Interviewer: The target is a TonB C-terminal domain-containing protein from Flavobacteriaceae, possibly just one domain of it: MKKAISVICILLFCSCNYFEKQKIHATDELIQERLDSLDTSTIDKYPIFNKDCEQLDHDLTAEKYCFITSLSTYIGNSLFENKLVLENELDTTFQVAIEISDSGKVTIISFTIDAILKENIPQIEQLVQQSIDQLPEVQPALKKIQSGELVPVKTHFIIPIRVVAKVTDN

The starting design is an 85-residue minibinder: MKIKDLVKEILEDQKEEVKKLKDKDEDPKYPALIIAYKKGKIYPLFLNVLFDKKTGKIKLFDANFLGDDFTDEDIKEVIEVVENA

The two are predicted to dock like this:
Amino acid sequence: MKKAISVICILLFCSCNYFEKQKIHATDELIQERLDSLDTSTIDKYPIFNKDCEQLDHDLTAEKYCFITSLSTYIGNSLFENKLVLENELDTTFQVAIEISDSGKVTIISFTIDAILKENIPQIEQLVQQSIDQLPEVQPALKKIQSGELVPVKTHFIIPIRVVAKVTDN
Amino acid sequence: MKIKDLVKEILEDQKEEVKKLKDKDEDPKYPALIIAYKKGKIYPLFLNVLFDKKTGKIKLFDANFLGDDFTDEDIKEVIEVVENA
């Protein structure tokens, strides 16, 4: 009787260790899957708000460029529809940091604008904000998780805009 | 300096800036906004171009010639500069 009880306890002990290892492994996979959904360095679909960009399935690079150029067009049009008068020559780049939520909400996080550009276009931040406010409905970026499901993810973009004002002869 | 020559100078300068970017860290294909003006008149020109590292070419995605004095020849010349850059 005592030897049989000892053998049963040893087998139960081995089974407990096996289940604990399997539980730990499954938890690590679930944690890694959630971390992958938060990692925006690798996305499977870029945000879309321009209908022309919807035709670019299977070409992630073309999707990226279509999104970036569409966004830059909205910003550029807002800057120039107001018929700015520039008294000074300049050649400088400003940056707009933008967040797009997993629901498609677009928010300006920050501007990087040198003093010369802001002196020449004091309304530049307001004009860029107006362009963002006029965006049509934005589809968020998508990421494929380990299950194969595409889930919406938050993304960040830095949009550089080079402003060159030079005197020309014609 | 004609508007086409200014655009060519700007695009050549932008190519040099793109060469400084690391392949791993940044996308060398950045949109550019280009404004040109003549003294006493404003010739707003928006060019949305990307530098395609794969082909070594510039792709033009949008052009707005918003000045009142852009001729058809000015427009044609600028487009040719961008397409041949």

Where do they meet?

Designer: The binder's first strand pairs with a target strand around Arg162 and Val164, and its first helix lies alongside. Its second and third strands cover a target helix running from Lys64 to Phe80. All structures and binding effects here are computed estimates, with no experimental test behind them. Each candidate is made from the template, the best design so far, and compared with it.

Interviewer: What does Y37W do in the binder's first strand?

Designer: It leaves predicted binding about the same. Binder Tyr37 rests against target Ala165, whereas tryptophan only grazes target Lys166 and Thr168. The larger ring seems to find no snug place, and the template stays as it is.

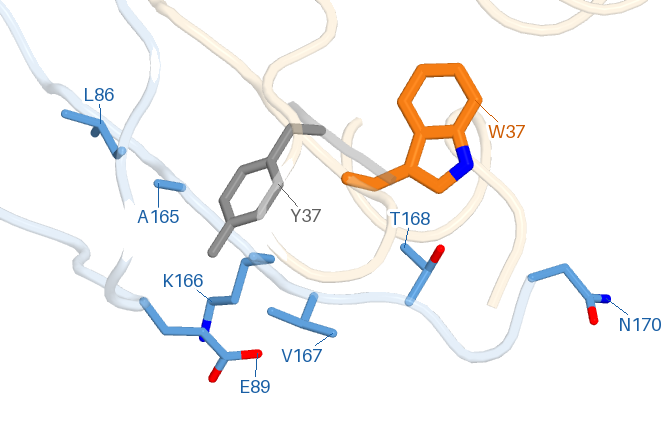
Y37W is shown near target Ala165, Lys166 and Thr168, with the old side chain gray, the new one orange and target residues blue. Here and below, any dashes link polar atoms that lie close in one sampled model; the text counts only contacts that most of the models share.

Interviewer: And A32I, in the same strand?

Designer: That comes out ahead in the prediction and becomes the template. The alanine has no consistent target contact, but isoleucine lies against target Arg162. The binder shifts, and its Pro31 gains a backbone hydrogen bond with that arginine and contact with target Ile161. Beta-branched residues suit strands, and this one may also cover the greasy stem of the arginine.

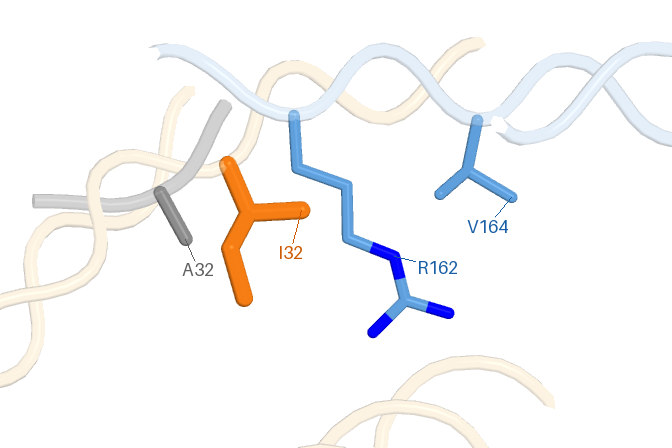
A32I is shown with target Arg162 and Val164.

Interviewer: What about I10W together with L60I?

Designer: This candidate is a far poorer predicted binder and is dropped. In the binder's first helix, Ile10 touches target Val164, while tryptophan meets target Arg162 instead. In the third strand, binder position 60 loses target Tyr65. The binder moves, and the new contacts of its Pro31 disappear. The bulky ring may disturb strand pairing, but either mutation could be responsible.

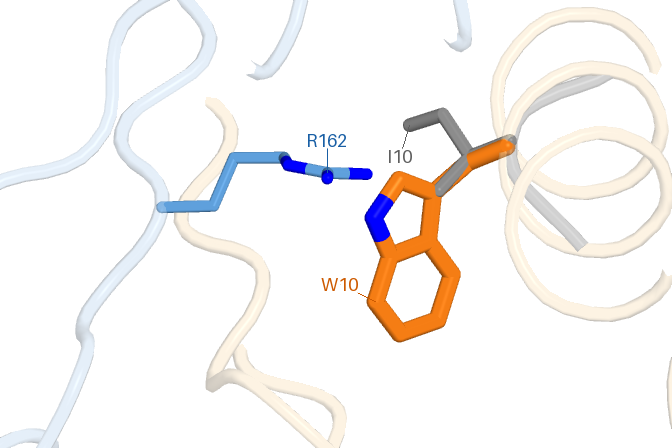
I10W is shown beside target Arg162, with the old binder laid onto the new pose.

Interviewer: How do E26N and I32T fare?

Designer: Together they are predicted to be harmless, with no gain, so the template keeps Glu26 and Ile32. The loop glutamate only brushes target Lys64, and asparagine makes no lasting contact. Threonine still lies against target Arg162. It is beta-branched like isoleucine, which suggests that shape matters more here than being wholly nonpolar.

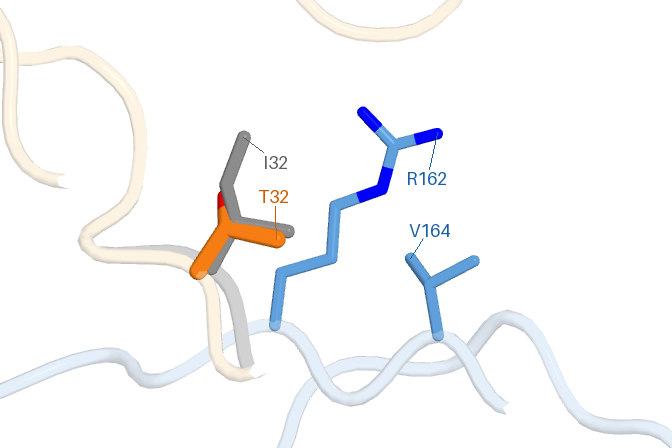
I32T is shown with target Arg162 and Val164.

Interviewer: And D13N with E26D?

Designer: The prediction is level, and neither is kept. Binder Asp13, in the first helix, forms a salt bridge with target Arg162, and asparagine replaces it with a hydrogen bond. The shorter acid at binder position 26 loses the faint touch on target Lys64. A neutral polar partner for the arginine appears sufficient.

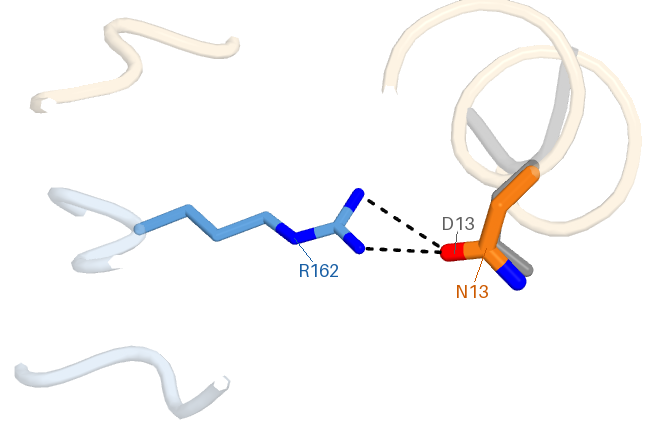
D13N is shown next to target Arg162.

Interviewer: What happens with Y37K?

Designer: Predicted binding hardly moves, so Tyr37 stays. In this template the tyrosine touches target Leu86 and hydrogen-bonds to its backbone. Lysine gives that up but retains contact with target Val167 and backbone pairing with target Lys166 and Thr168. The main chain probably does most of the work here.

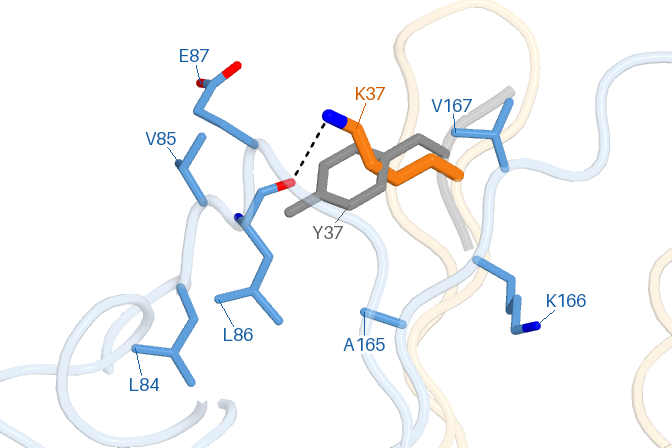
Y37K is shown among target Leu86, Lys166 and Val167.

Interviewer: What about K29L plus V78I?

Designer: The pair is predicted to be helpful, and both enter the template. Binder Lys29, in the first strand, lies against target Tyr65 and Ile68. Leucine keeps those and adds target Thr69, while binder Asn48 gains a hydrogen bond to target Ser72. Binder position 78, in the second helix, has no stable target contact either way. An uncharged side chain on a hydrophobic patch is the likelier explanation, though the two effects aren't separated.

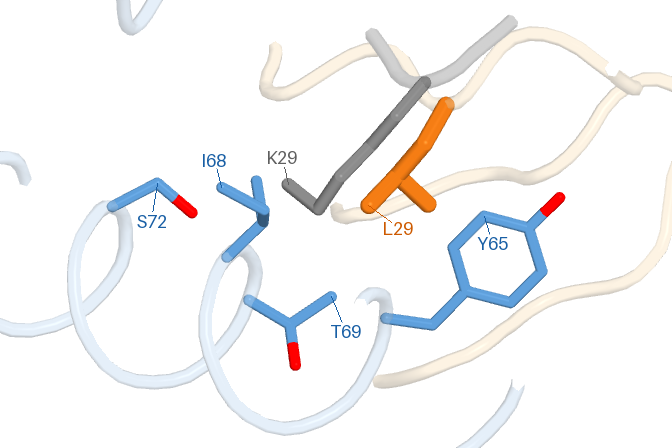
K29L is shown with target Tyr65, Ile68, Thr69 and Ser72.

Interviewer: And I3M with F61V?

Designer: That candidate comes out behind in the prediction and is set aside. Methionine in the binder's first helix meets target Thr168 more fully than isoleucine does. But binder Phe61, in the third strand, covers target Tyr65 and Thr69, and valine only skims the threonine. Losing the ring may cost more than the methionine adds.

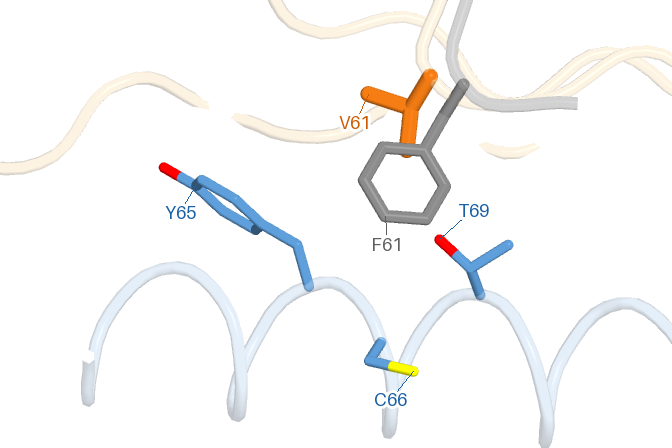
F61V is shown with target Tyr65, Cys66 and Thr69.

Interviewer: What does K39M do?

Designer: It makes no real difference to the prediction and isn't kept. Binder Lys39 sits in a loop and scarcely reaches target Asn170, and methionine finds no regular partner. There seems to be little here for a hydrophobic side chain to bury.

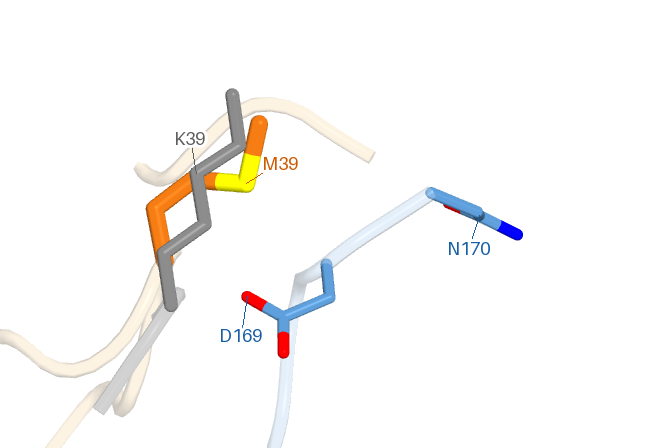
K39M is shown near target Asp169 and Asn170.

Interviewer: How about F46K, in the binder's second strand?

Designer: It is predicted to be harmful, so the template is unchanged. Binder Phe46 spreads over Ser72, Thr73 and Gly76 of the target helix. Lysine holds only Thr73, albeit with a hydrogen bond, and binder Phe61 loses its packing on that helix. A charge is probably costly against these small, neutral residues.

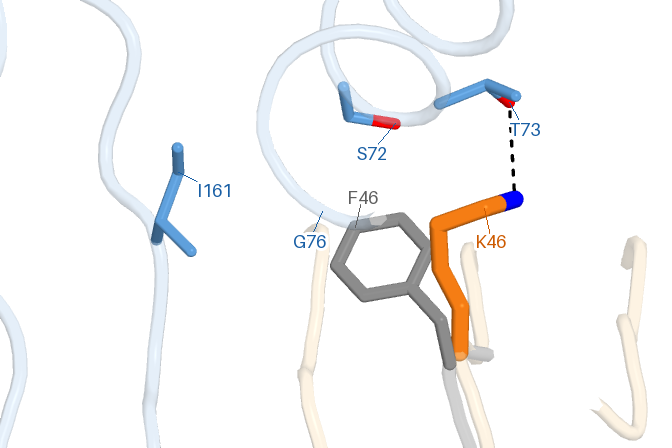
F46K is shown with target Ser72, Thr73, Gly76 and Ile161.

Interviewer: And F46M?

Designer: This is a better predicted binder, and it becomes the template. Of the ring's partners, methionine keeps only target Ser72. Meanwhile binder Leu60 regains target Tyr65, the backbone of binder Phe61 hydrogen-bonds to that tyrosine, and binder Tyr37 settles against target Leu86. Other contacts with the helix are lost, so the contacts alone don't explain the gain. A flexible nonpolar side chain may let the sheet seat more comfortably.

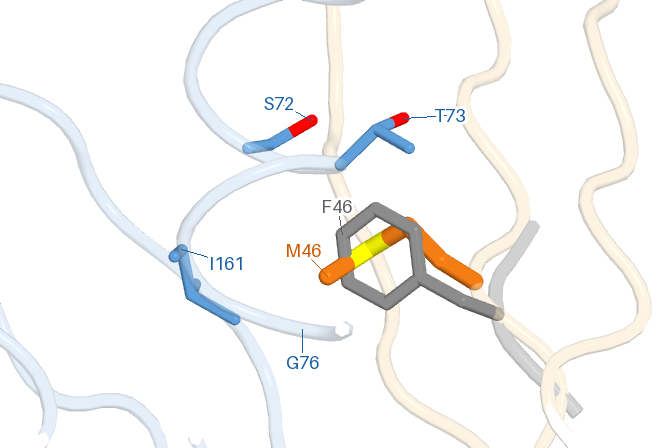
F46M is shown with target Ser72, Thr73, Gly76 and Ile161.

Interviewer: What comes of Q14V with F61Y?

Designer: They fall behind in the prediction, and neither is carried forward. Binder Gln14, in the first helix, hydrogen-bonds to target Arg162, which valine's side chain cannot do. The new tyrosine lies on target Tyr65 and Thr69 and bonds to the backbone of target Cys66, but the backbone bond to Tyr65 goes. Depriving the arginine of a polar partner is a plausible cause, though this pair can't establish it.

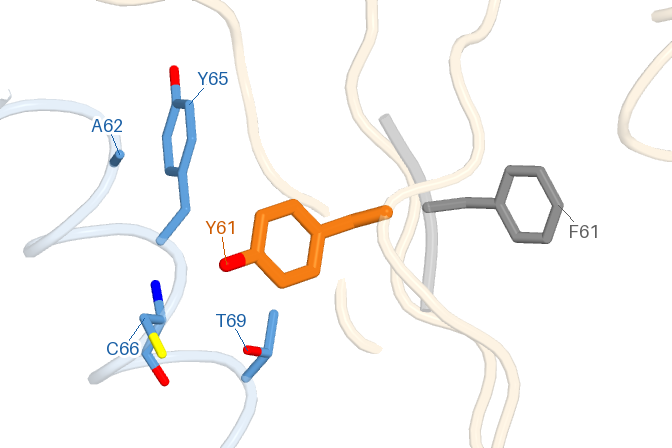
F61Y is shown with target Tyr65, Cys66 and Thr69.

Interviewer: And F61M with N64Y, both in the third strand?

Designer: The result is a poorer predicted binder, so the template stands. Methionine touches target Tyr65, but binder positions 61 and 62 lose their backbone hydrogen bonds to it. Binder Asn64 both touches and hydrogen-bonds to target Thr73, while tyrosine merely touches it. The lost polar bonds may explain the drop, with the blame unresolved between the mutations.

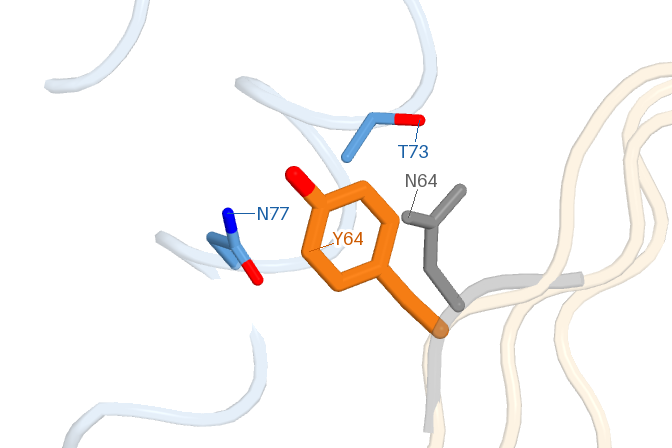
N64Y is shown with target Thr73 and Asn77.

Interviewer: What does Y37K do on the current template?

Designer: It is predicted to be harmless but no help, and tyrosine remains. Lysine loses the ring's packing against target Leu86, yet preserves the bond to that residue's backbone, the contact with target Val167 and the strand pairing. This again suggests a tolerant position.

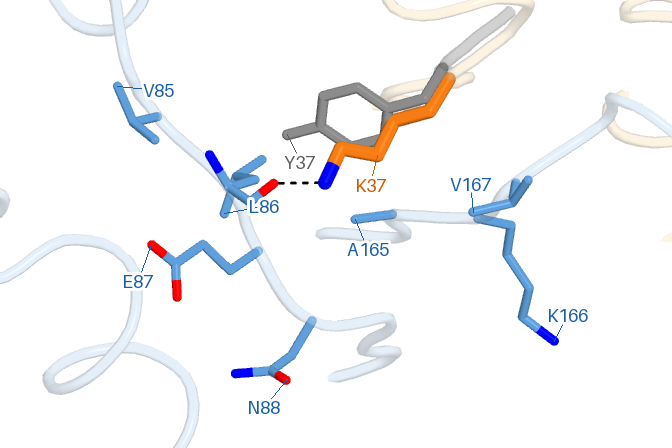
Y37K is shown near target Val85, Leu86, Lys166 and Val167.

Interviewer: How does P31Y fare?

Designer: It comes out behind in the prediction and is discarded. Binder Pro31 nestles among target Ser72, Pro160 and Ile161, where helix and strand meet. Tyrosine trades Ser72 for target Ile68 and keeps the backbone bond with target Arg162, while more distant contacts with target Asp169 and Asn170 vanish. The local contacts give no clear reason, although compact proline may fit this junction better.

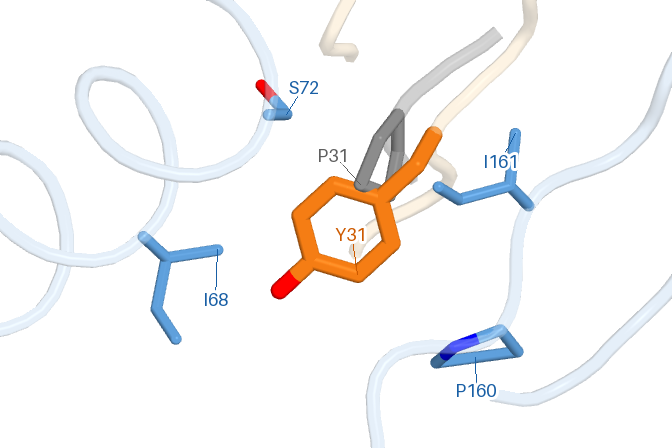
P31Y is shown with target Ile68, Ser72, Pro160 and Ile161.

Interviewer: And F61Y with K76E?

Designer: The candidate about ties with the template in the prediction and isn't adopted. Tyrosine keeps phenylalanine's backbone hydrogen bond to target Tyr65, and binder position 76, in the second helix, has no lasting target contact with either charge. Since F61Y is tolerated here, Q14V looks the likelier cause of the earlier loss.

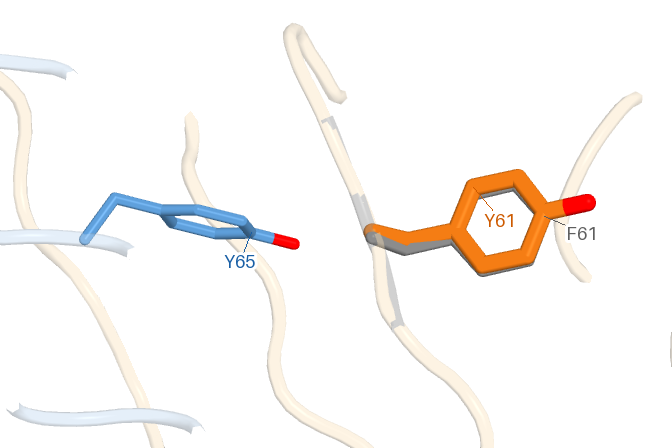
F61Y is shown beside target Tyr65.

Interviewer: Which design is best overall?

Designer: The one carrying K29L, A32I, F46M and V78I. It is a far better predicted binder than the start, and its interface is modelled with confidence.

Its sequence is: MKIKDLVKEILEDQKEEVKKLKDKDEDPLYPILIIAYKKGKIYPLMLNVLFDKKTGKIKLFDANFLGDDFTDEDIKEIIEVVENA

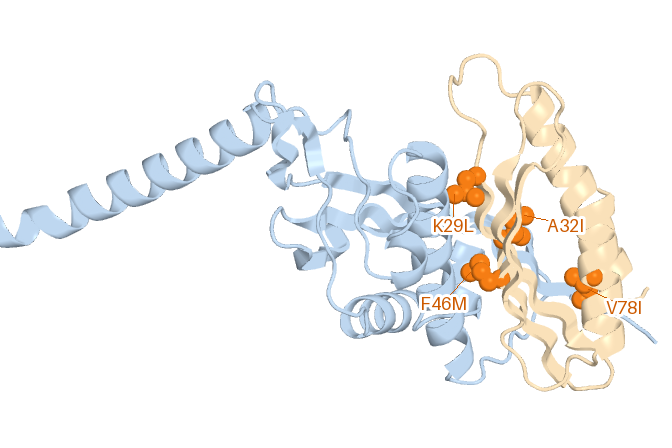
The whole final complex is shown with the target pale blue, the binder pale orange and the side chains that differ from the start as orange spheres.

Interviewer: So what does this target want from a binder?

Designer: The predictions favor a strand whose backbone, at binder positions 31, 33, 35 and 37, pairs with the target from Arg162 to Thr168. Compact proline suits position 31. Target Arg162 appears best served by a beta-branched neighbor at binder position 32 and polar partners at 13 and 14, with binder Ile10 nearby on target Val164.

Along the target helix, they favor nonpolar cover: binder Leu29 on target Tyr65 and Ile68, though it arrives paired with V78I, and binder Met46 on target Ser72. Binder Leu33, Ile35, Ile42 and Pro44 surround target Phe80, but are never varied. An aromatic residue at binder position 61 and a hydrogen-bonding asparagine at 64 look worth keeping, on evidence from paired mutations. Binder positions 26, 37 and 39 tolerate the replacements tried.

The predictions argue against lysine at binder position 46 and tyrosine at 31. Less certainly, because each comes with another mutation, they also disfavor tryptophan at 10, valine at 14, valine or methionine at 61 and tyrosine at 64.